Designing a minibinder for RNA 2',3'-cyclic phosphodiesterase

The target is a bacterial RNA 2',3'-cyclic phosphodiesterase: MKTVRAFLAVPVDEKIVAAAQLVQRELAQRLPEVHWVAPQTMHLTLKFFGAIPQEKCARIMALMPLLAPRLTAFDTSITGLGVFPSPRRATVFWLGMGNLAAFRRLHAATEDSLAAAGIDRDPRPYTPHLTLGRSKKPLDLSGGLLEKYRHISCEKTRAEKLVLFESRLQPQGAVHLPILSVALTGKGEI

The starting binder: MTLREELFQVAYEIAKENGVPPEEFYKLFAKFLSEIDFEDFDDAFSEEELYDFFNDFFEDYLK

All structures and binding outcomes here are computed, not measured.

Q: Does binding get worse or better with binder changes Ala44 to Tyr and Phe58 to Leu?

A: Better, most likely, and both are kept. In a binder loop, Ala44 only grazes the target's Pro85, whereas tyrosine rests against it, as aromatic rings often do with proline. Leu58, in helix 3, keeps the contact with target Leu169. Neither change is tested alone.

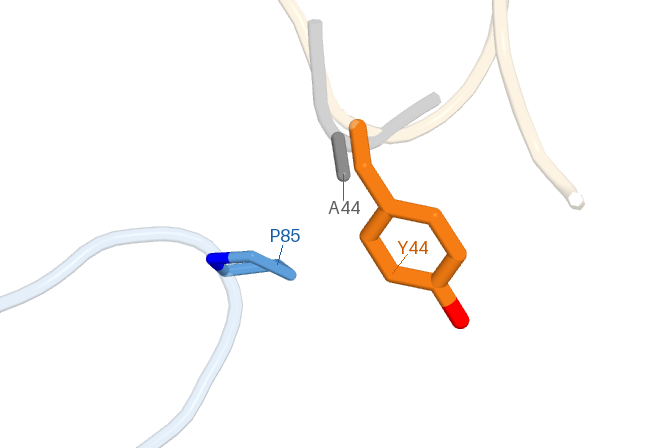
Ala44 to Tyr beside Pro85, with the old side chain gray, the new one orange and target residues blue. Here and below, any dashes link polar atoms that lie close in one sampled model; the text counts only contacts that most of the models share.

Q: Do Asp37 to Thr and Ser46 to Glu, both in loops, strengthen binding over the best design so far?

A: No, predicted binding weakens, so both are dropped. Asp37 lies against target Pro138 and forms a backbone hydrogen bond with Lys136; threonine merely brushes them. Glu46 meets target Arg124 as serine does, without gaining a salt bridge.

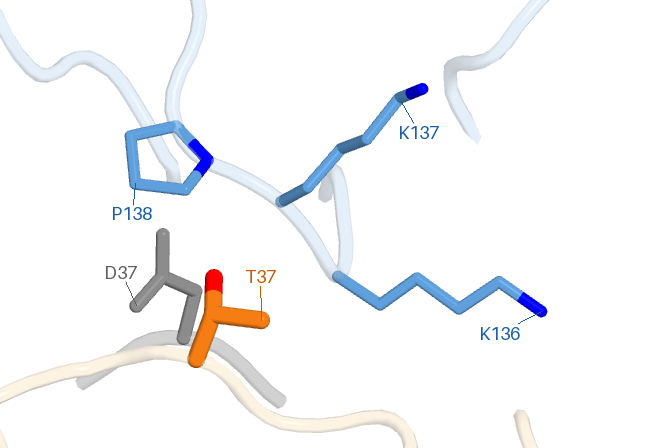
Asp37 to Thr, with target Lys136, Lys137 and Pro138.

Q: Were the binder to carry Glu17 to Lys and Glu39 to Thr, how would it fare?

A: Likely far worse than the best design so far, with no reliable placement on the target. Glu17, in helix 1, forms a salt bridge with target Arg5, which lysine would be expected to repel. That is the likelier cause, since the loop's Glu39 has no steady contact here, but this step cannot separate them.

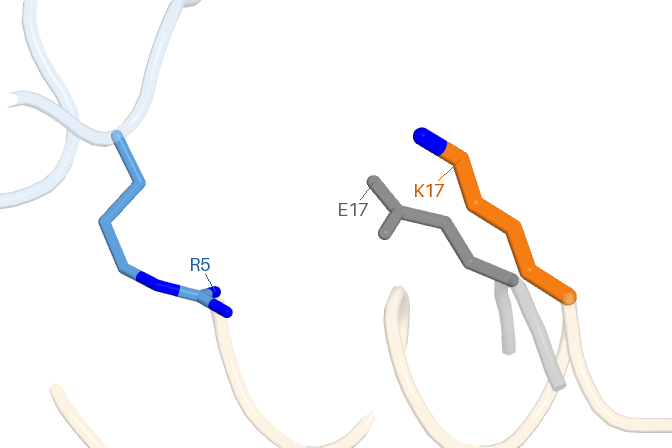
Glu17 to Lys, with target Arg5.

Q: Is the effect of Asp37 to Asn and Glu47 to Asp on affinity positive, negative or null?

A: Negative, by prediction, and neither stays. Asp47, in helix 3, still touches target Phe48 and adds a salt bridge with Arg124, but Asn37 loses hold of target Lys136 and Pro138. Both replacements of Asp37 loosen this loop's contacts, suggesting that aspartate helps position it.

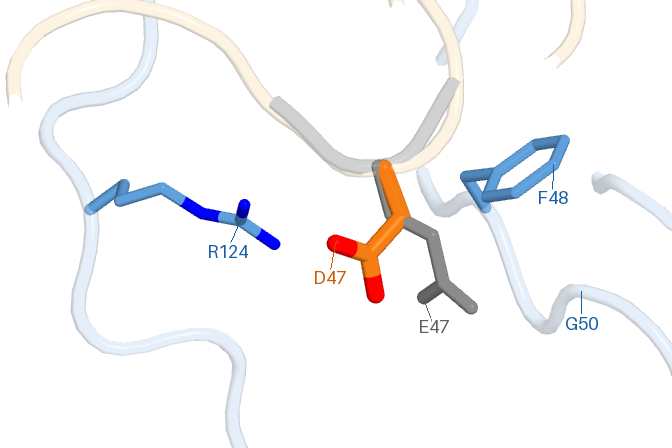
Glu47 to Asp, with target Phe48, Gly50 and Arg124.

Q: Is binding worse or better with Asn18 to Gln, in helix 1?

A: Worse, most likely, so asparagine remains. Both amides hydrogen-bond to the backbone of target Leu169, and glutamine also leans on that residue. Binder Glu49 loses touch with target Val92, so the longer side chain may shift the binder.

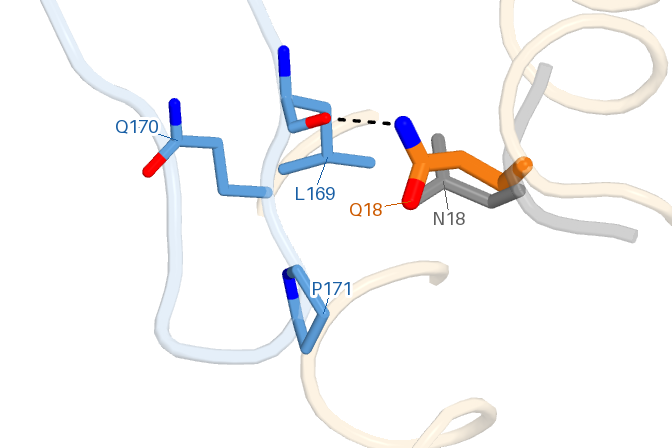
Asn18 to Gln, with target Leu169, Gln170 and Pro171.

Q: Do Ile14 to Tyr and Phe45 to Tyr bring stronger binding?

A: No, modelled binding weakens, and both are discarded. In helix 1, the bulkier Tyr14 keeps target Leu169 but loses Arg5. In the loop, Tyr45 gains a hydrogen bond to target Thr91 while giving up contact with Pro85 and a backbone hydrogen bond to Arg124.

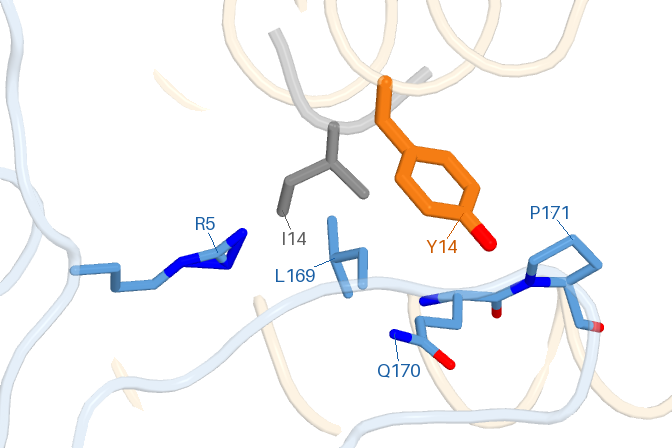
Ile14 to Tyr, with target Arg5, Leu169, Gln170 and Pro171.

Q: How would the binder fare with Glu48 to Val and Glu49 to Met, in helix 3?

A: Likely far worse than the best design so far, and no dependable bound arrangement emerges. Glu48 hydrogen-bonds to target Thr45 and lies against Phe48, while Glu49 touches Val92. Nonpolar side chains cannot supply that bond, and this site may need the lost negative charge.

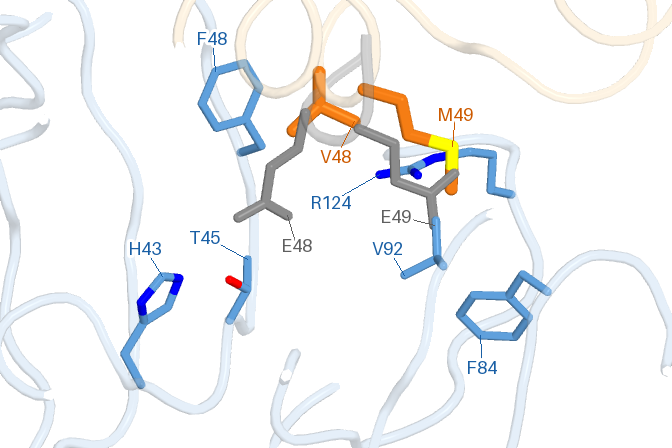
Glu48 to Val and Glu49 to Met, with target His43, Thr45, Phe48, Phe84, Val92 and Arg124.

Q: Is the effect of Phe45 to Pro positive, negative or null?

A: Positive, in the prediction, and it is carried forward. Phenylalanine touches target Pro85 and Thr91, with a backbone hydrogen bond to Arg124; proline instead sits against Phe84. Binder Tyr44 also reaches Phe84, and Asp37 and Glu39 form salt bridges with target Arg89. Proline's rigidity may hold the loop in a better-fitting shape.

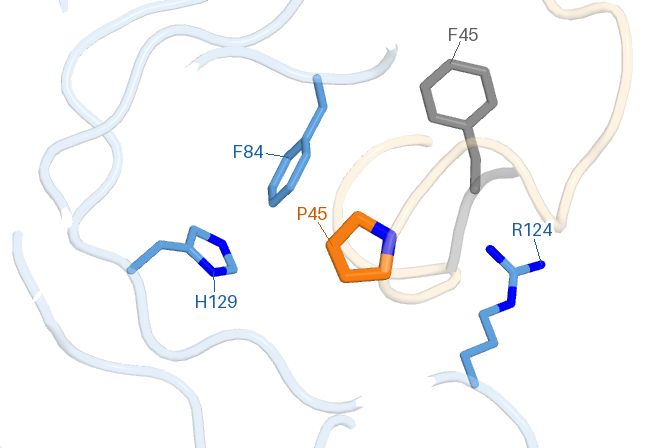
Phe45 to Pro, with the old binder laid onto the new pose and target Phe84, Arg124 and His129.

Q: Does binding get worse or better with Glu47 to Ala and Asp52 to Phe, in helix 3?

A: Better, most likely, and both are adopted. Alanine suffices to touch target Phe48. Position 52 trades a salt bridge with target Arg134 for ring contacts with His43, Arg134 and His176, flat groups that suit an aromatic neighbour. In helix 1, Leu3 now meets target Arg124 and Val10 meets Arg5 and Gly50, although Asn18 loses its hydrogen bond.

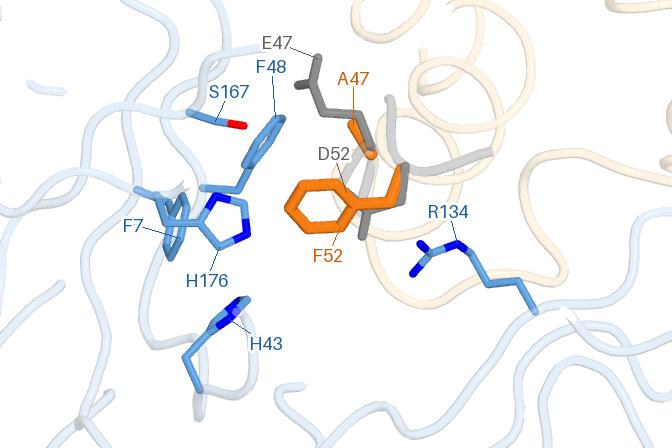
Glu47 to Ala and Asp52 to Phe, with target Phe7, His43, Phe48, Arg134, Ser167 and His176.

Q: Do Glu49 to Asp and Glu59 to Leu, in helix 3, strengthen binding?

A: Yes, stronger binding is predicted, and both are kept. The shorter Asp49 stays against target Val92, moves its hydrogen bond from His129 to Thr131 and forms a salt bridge with Arg134. Leu59 keeps target Leu169 and exchanges Gly173 for Pro171, a fitting nonpolar patch. Either change could be responsible.

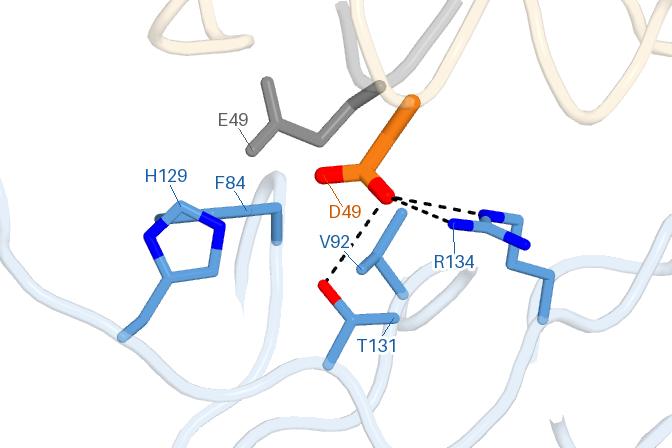
Glu49 to Asp, with target Phe84, Val92, His129, Thr131 and Arg134.

Q: Were the binder to carry Pro45 to Asn, how would it fare?

A: Likely far worse than the best design so far, so proline stays. Asparagine still touches target Phe84 and adds a hydrogen bond to Thr127, but binder Asp49 loses its salt bridge with target Arg134. A more flexible loop may seat the neighbouring helix less well.

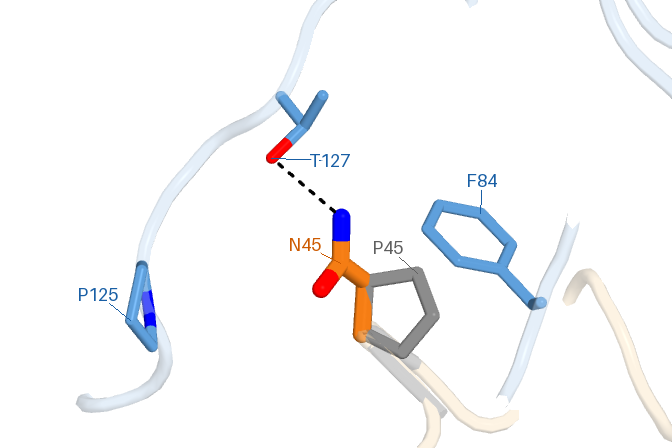
Pro45 to Asn, with target Phe84, Pro125 and Thr127.

Q: Is the effect of Glu35 to Asp and Phe52 to Tyr positive, negative or null?

A: About null, as computed, and neither is kept. Either acid at 35, in helix 2, only skims target Lys136. Tyr52 gains a hydrogen bond to target His176 but loses Ala174, and the salt bridges of binder Asp49 and Asp60 disappear. Gains and losses may cancel.

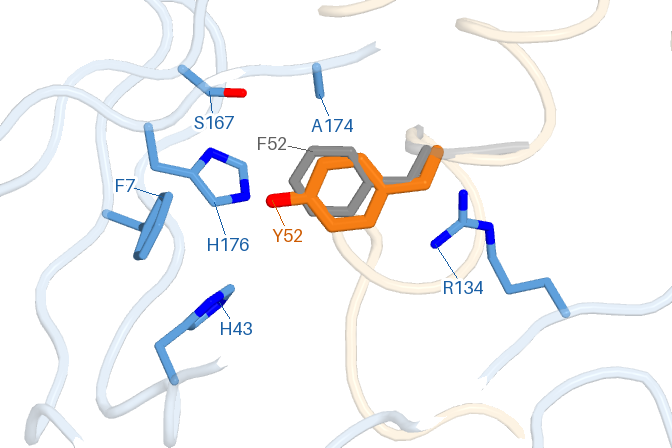
Phe52 to Tyr, with target Phe7, His43, Arg134, Ser167, Ala174 and His176.

Q: Is binding worse or better with Phe53 to Leu, in helix 3?

A: Better, most likely, and leucine is retained. It keeps target Arg134, Ser135 and Lys136 while releasing Thr91 and Val92. Binder Val10 gains target Phe48, and Asp42 gains Pro85 and a salt bridge with Arg89. The smaller side chain may let the rest of the binder settle.

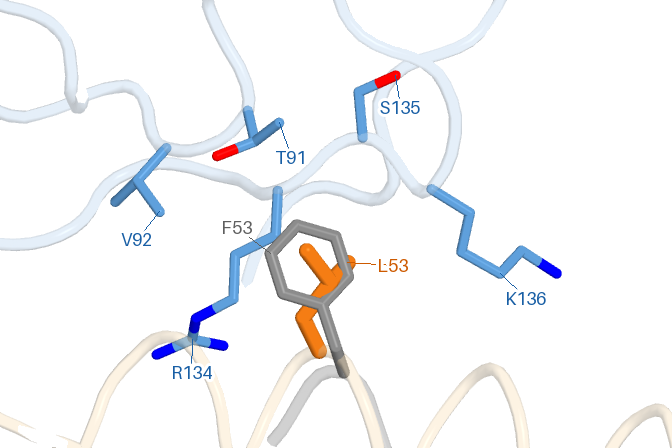
Phe53 to Leu, with target Thr91, Val92, Arg134, Ser135 and Lys136.

Q: Do Ile14 to Leu and Glu48 to Met bring stronger binding?

A: No, binding is expected to weaken, and both are dropped. Leu14 touches target Leu169 as isoleucine does. Met48 makes broader contact, reaching target Phe7, but forfeits glutamate's hydrogen bonds to His43 and Thr45. As in the step with valine here, that suggests a need for a polar partner, though neither replacement is tested alone.

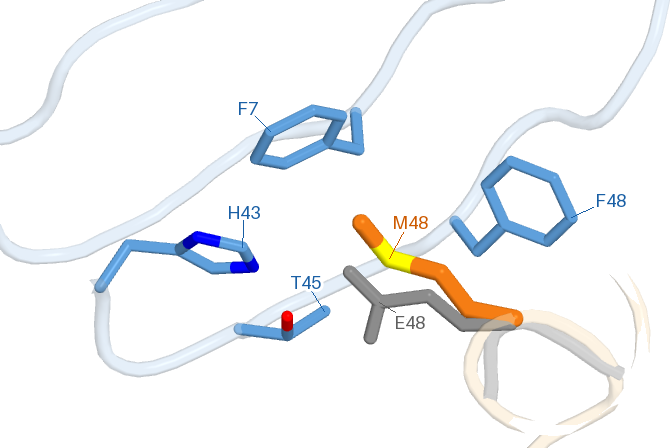
Glu48 to Met, with target Phe7, His43, Thr45 and Phe48.

Q: How would the binder fare with Leu3 to Arg, in helix 1?

A: Likely far worse than the best design so far. Leucine rests against target Arg124; arginine does too, but brings a like charge close, probably causing repulsion. Binder Asp42 also loses target Pro85 and Arg89.

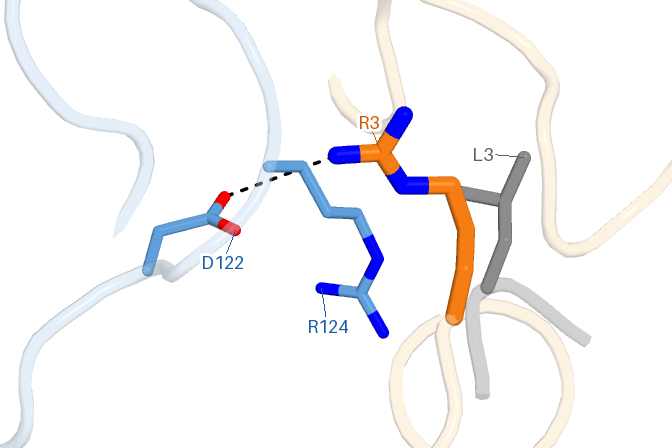
Leu3 to Arg, with target Asp122 and Arg124.

Q: Is the effect of Leu3 to Arg together with Tyr51 to Phe positive, negative or null?

A: Negative, by prediction, so neither is adopted. Arg3 still crowds target Arg124, but now forms a salt bridge with Asp122. Phe51, in helix 3, preserves tyrosine's contacts with target Arg5 and Phe48. The setback is smaller than with Arg3 alone, hinting that the hydroxyl is dispensable.

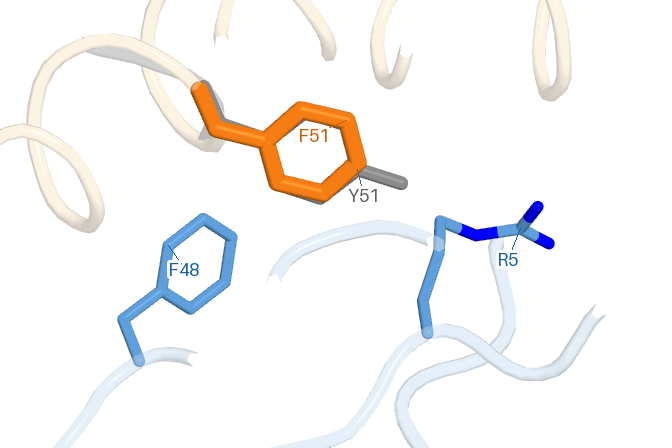
Tyr51 to Phe, with target Arg5 and Phe48.

Q: Does binding get worse or better with Leu3 to Arg and Val10 to Glu?

A: Far worse, most likely, and both are discarded. Glu10 gains a salt bridge with target Arg5 and a hydrogen bond to the Ala51 backbone, but loses valine's contact with Phe48. Arg3 again faces target Arg124, which loses its salt bridge with binder Glu6. Arg3 alone is also very costly, so glutamate's own effect is unclear.

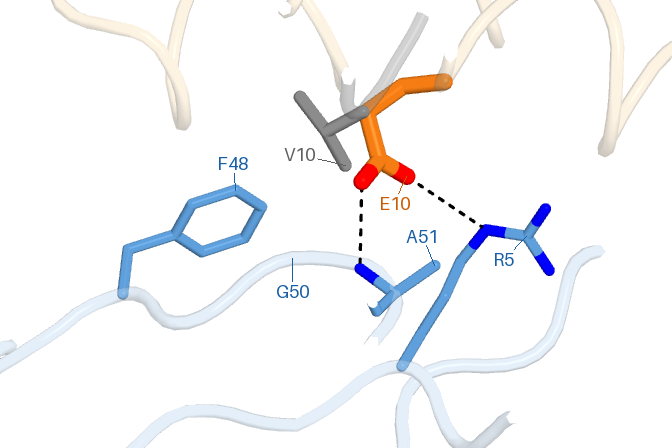
Val10 to Glu, with target Arg5, Phe48, Gly50 and Ala51.

The best design overall, predicted to bind far better than the start, carries Tyr44, Pro45, Ala47, Asp49, Phe52, Leu53, Leu58 and Leu59: MTLREELFQVAYEIAKENGVPPEEFYKLFAKFLSEIDFEDFDDYPSAEDLYFLFNDFLLDYLK

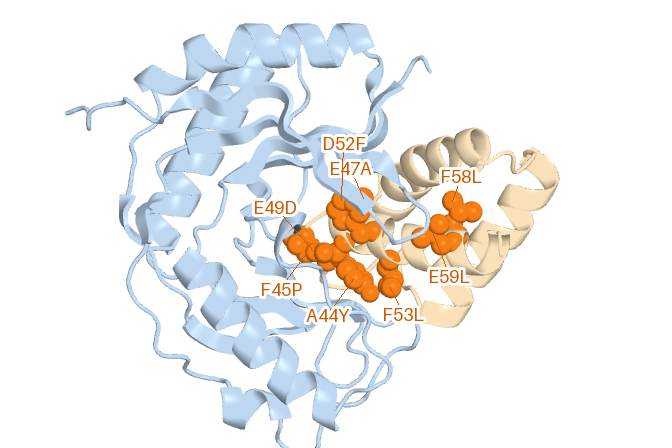
The final complex, with the target pale blue, the binder pale orange and side chains that differ from the start as orange spheres.

Q: What does this target want from a binder?

A: The predictions favor acids facing its basic and polar groups: binder Glu17 at target Arg5, Glu48 at His43 and Thr45, Asp49 at Arg134, and Asp37 and Asp42 at Arg89. They favor binder Tyr44 and a rigid Pro45 against target Phe84, an aromatic ring at 52 near target His176, and leucine over phenylalanine at 53. Nonpolar binder residues cover the rest: Leu3 on target Arg124, Val10 and Ala47 on Phe48, and Ile14 and Leu59 on Leu169. Several of these preferences rest on paired changes or modelled contacts alone.

The predictions argue against positive charge beside target Arg124 and probably Arg5, replacing binder Pro45 with asparagine, lengthening Asn18 and, less certainly, removing the acids at binder positions 37 and 48. An extra hydrogen bond or salt bridge is no guarantee of better predicted binding when contacts elsewhere are lost.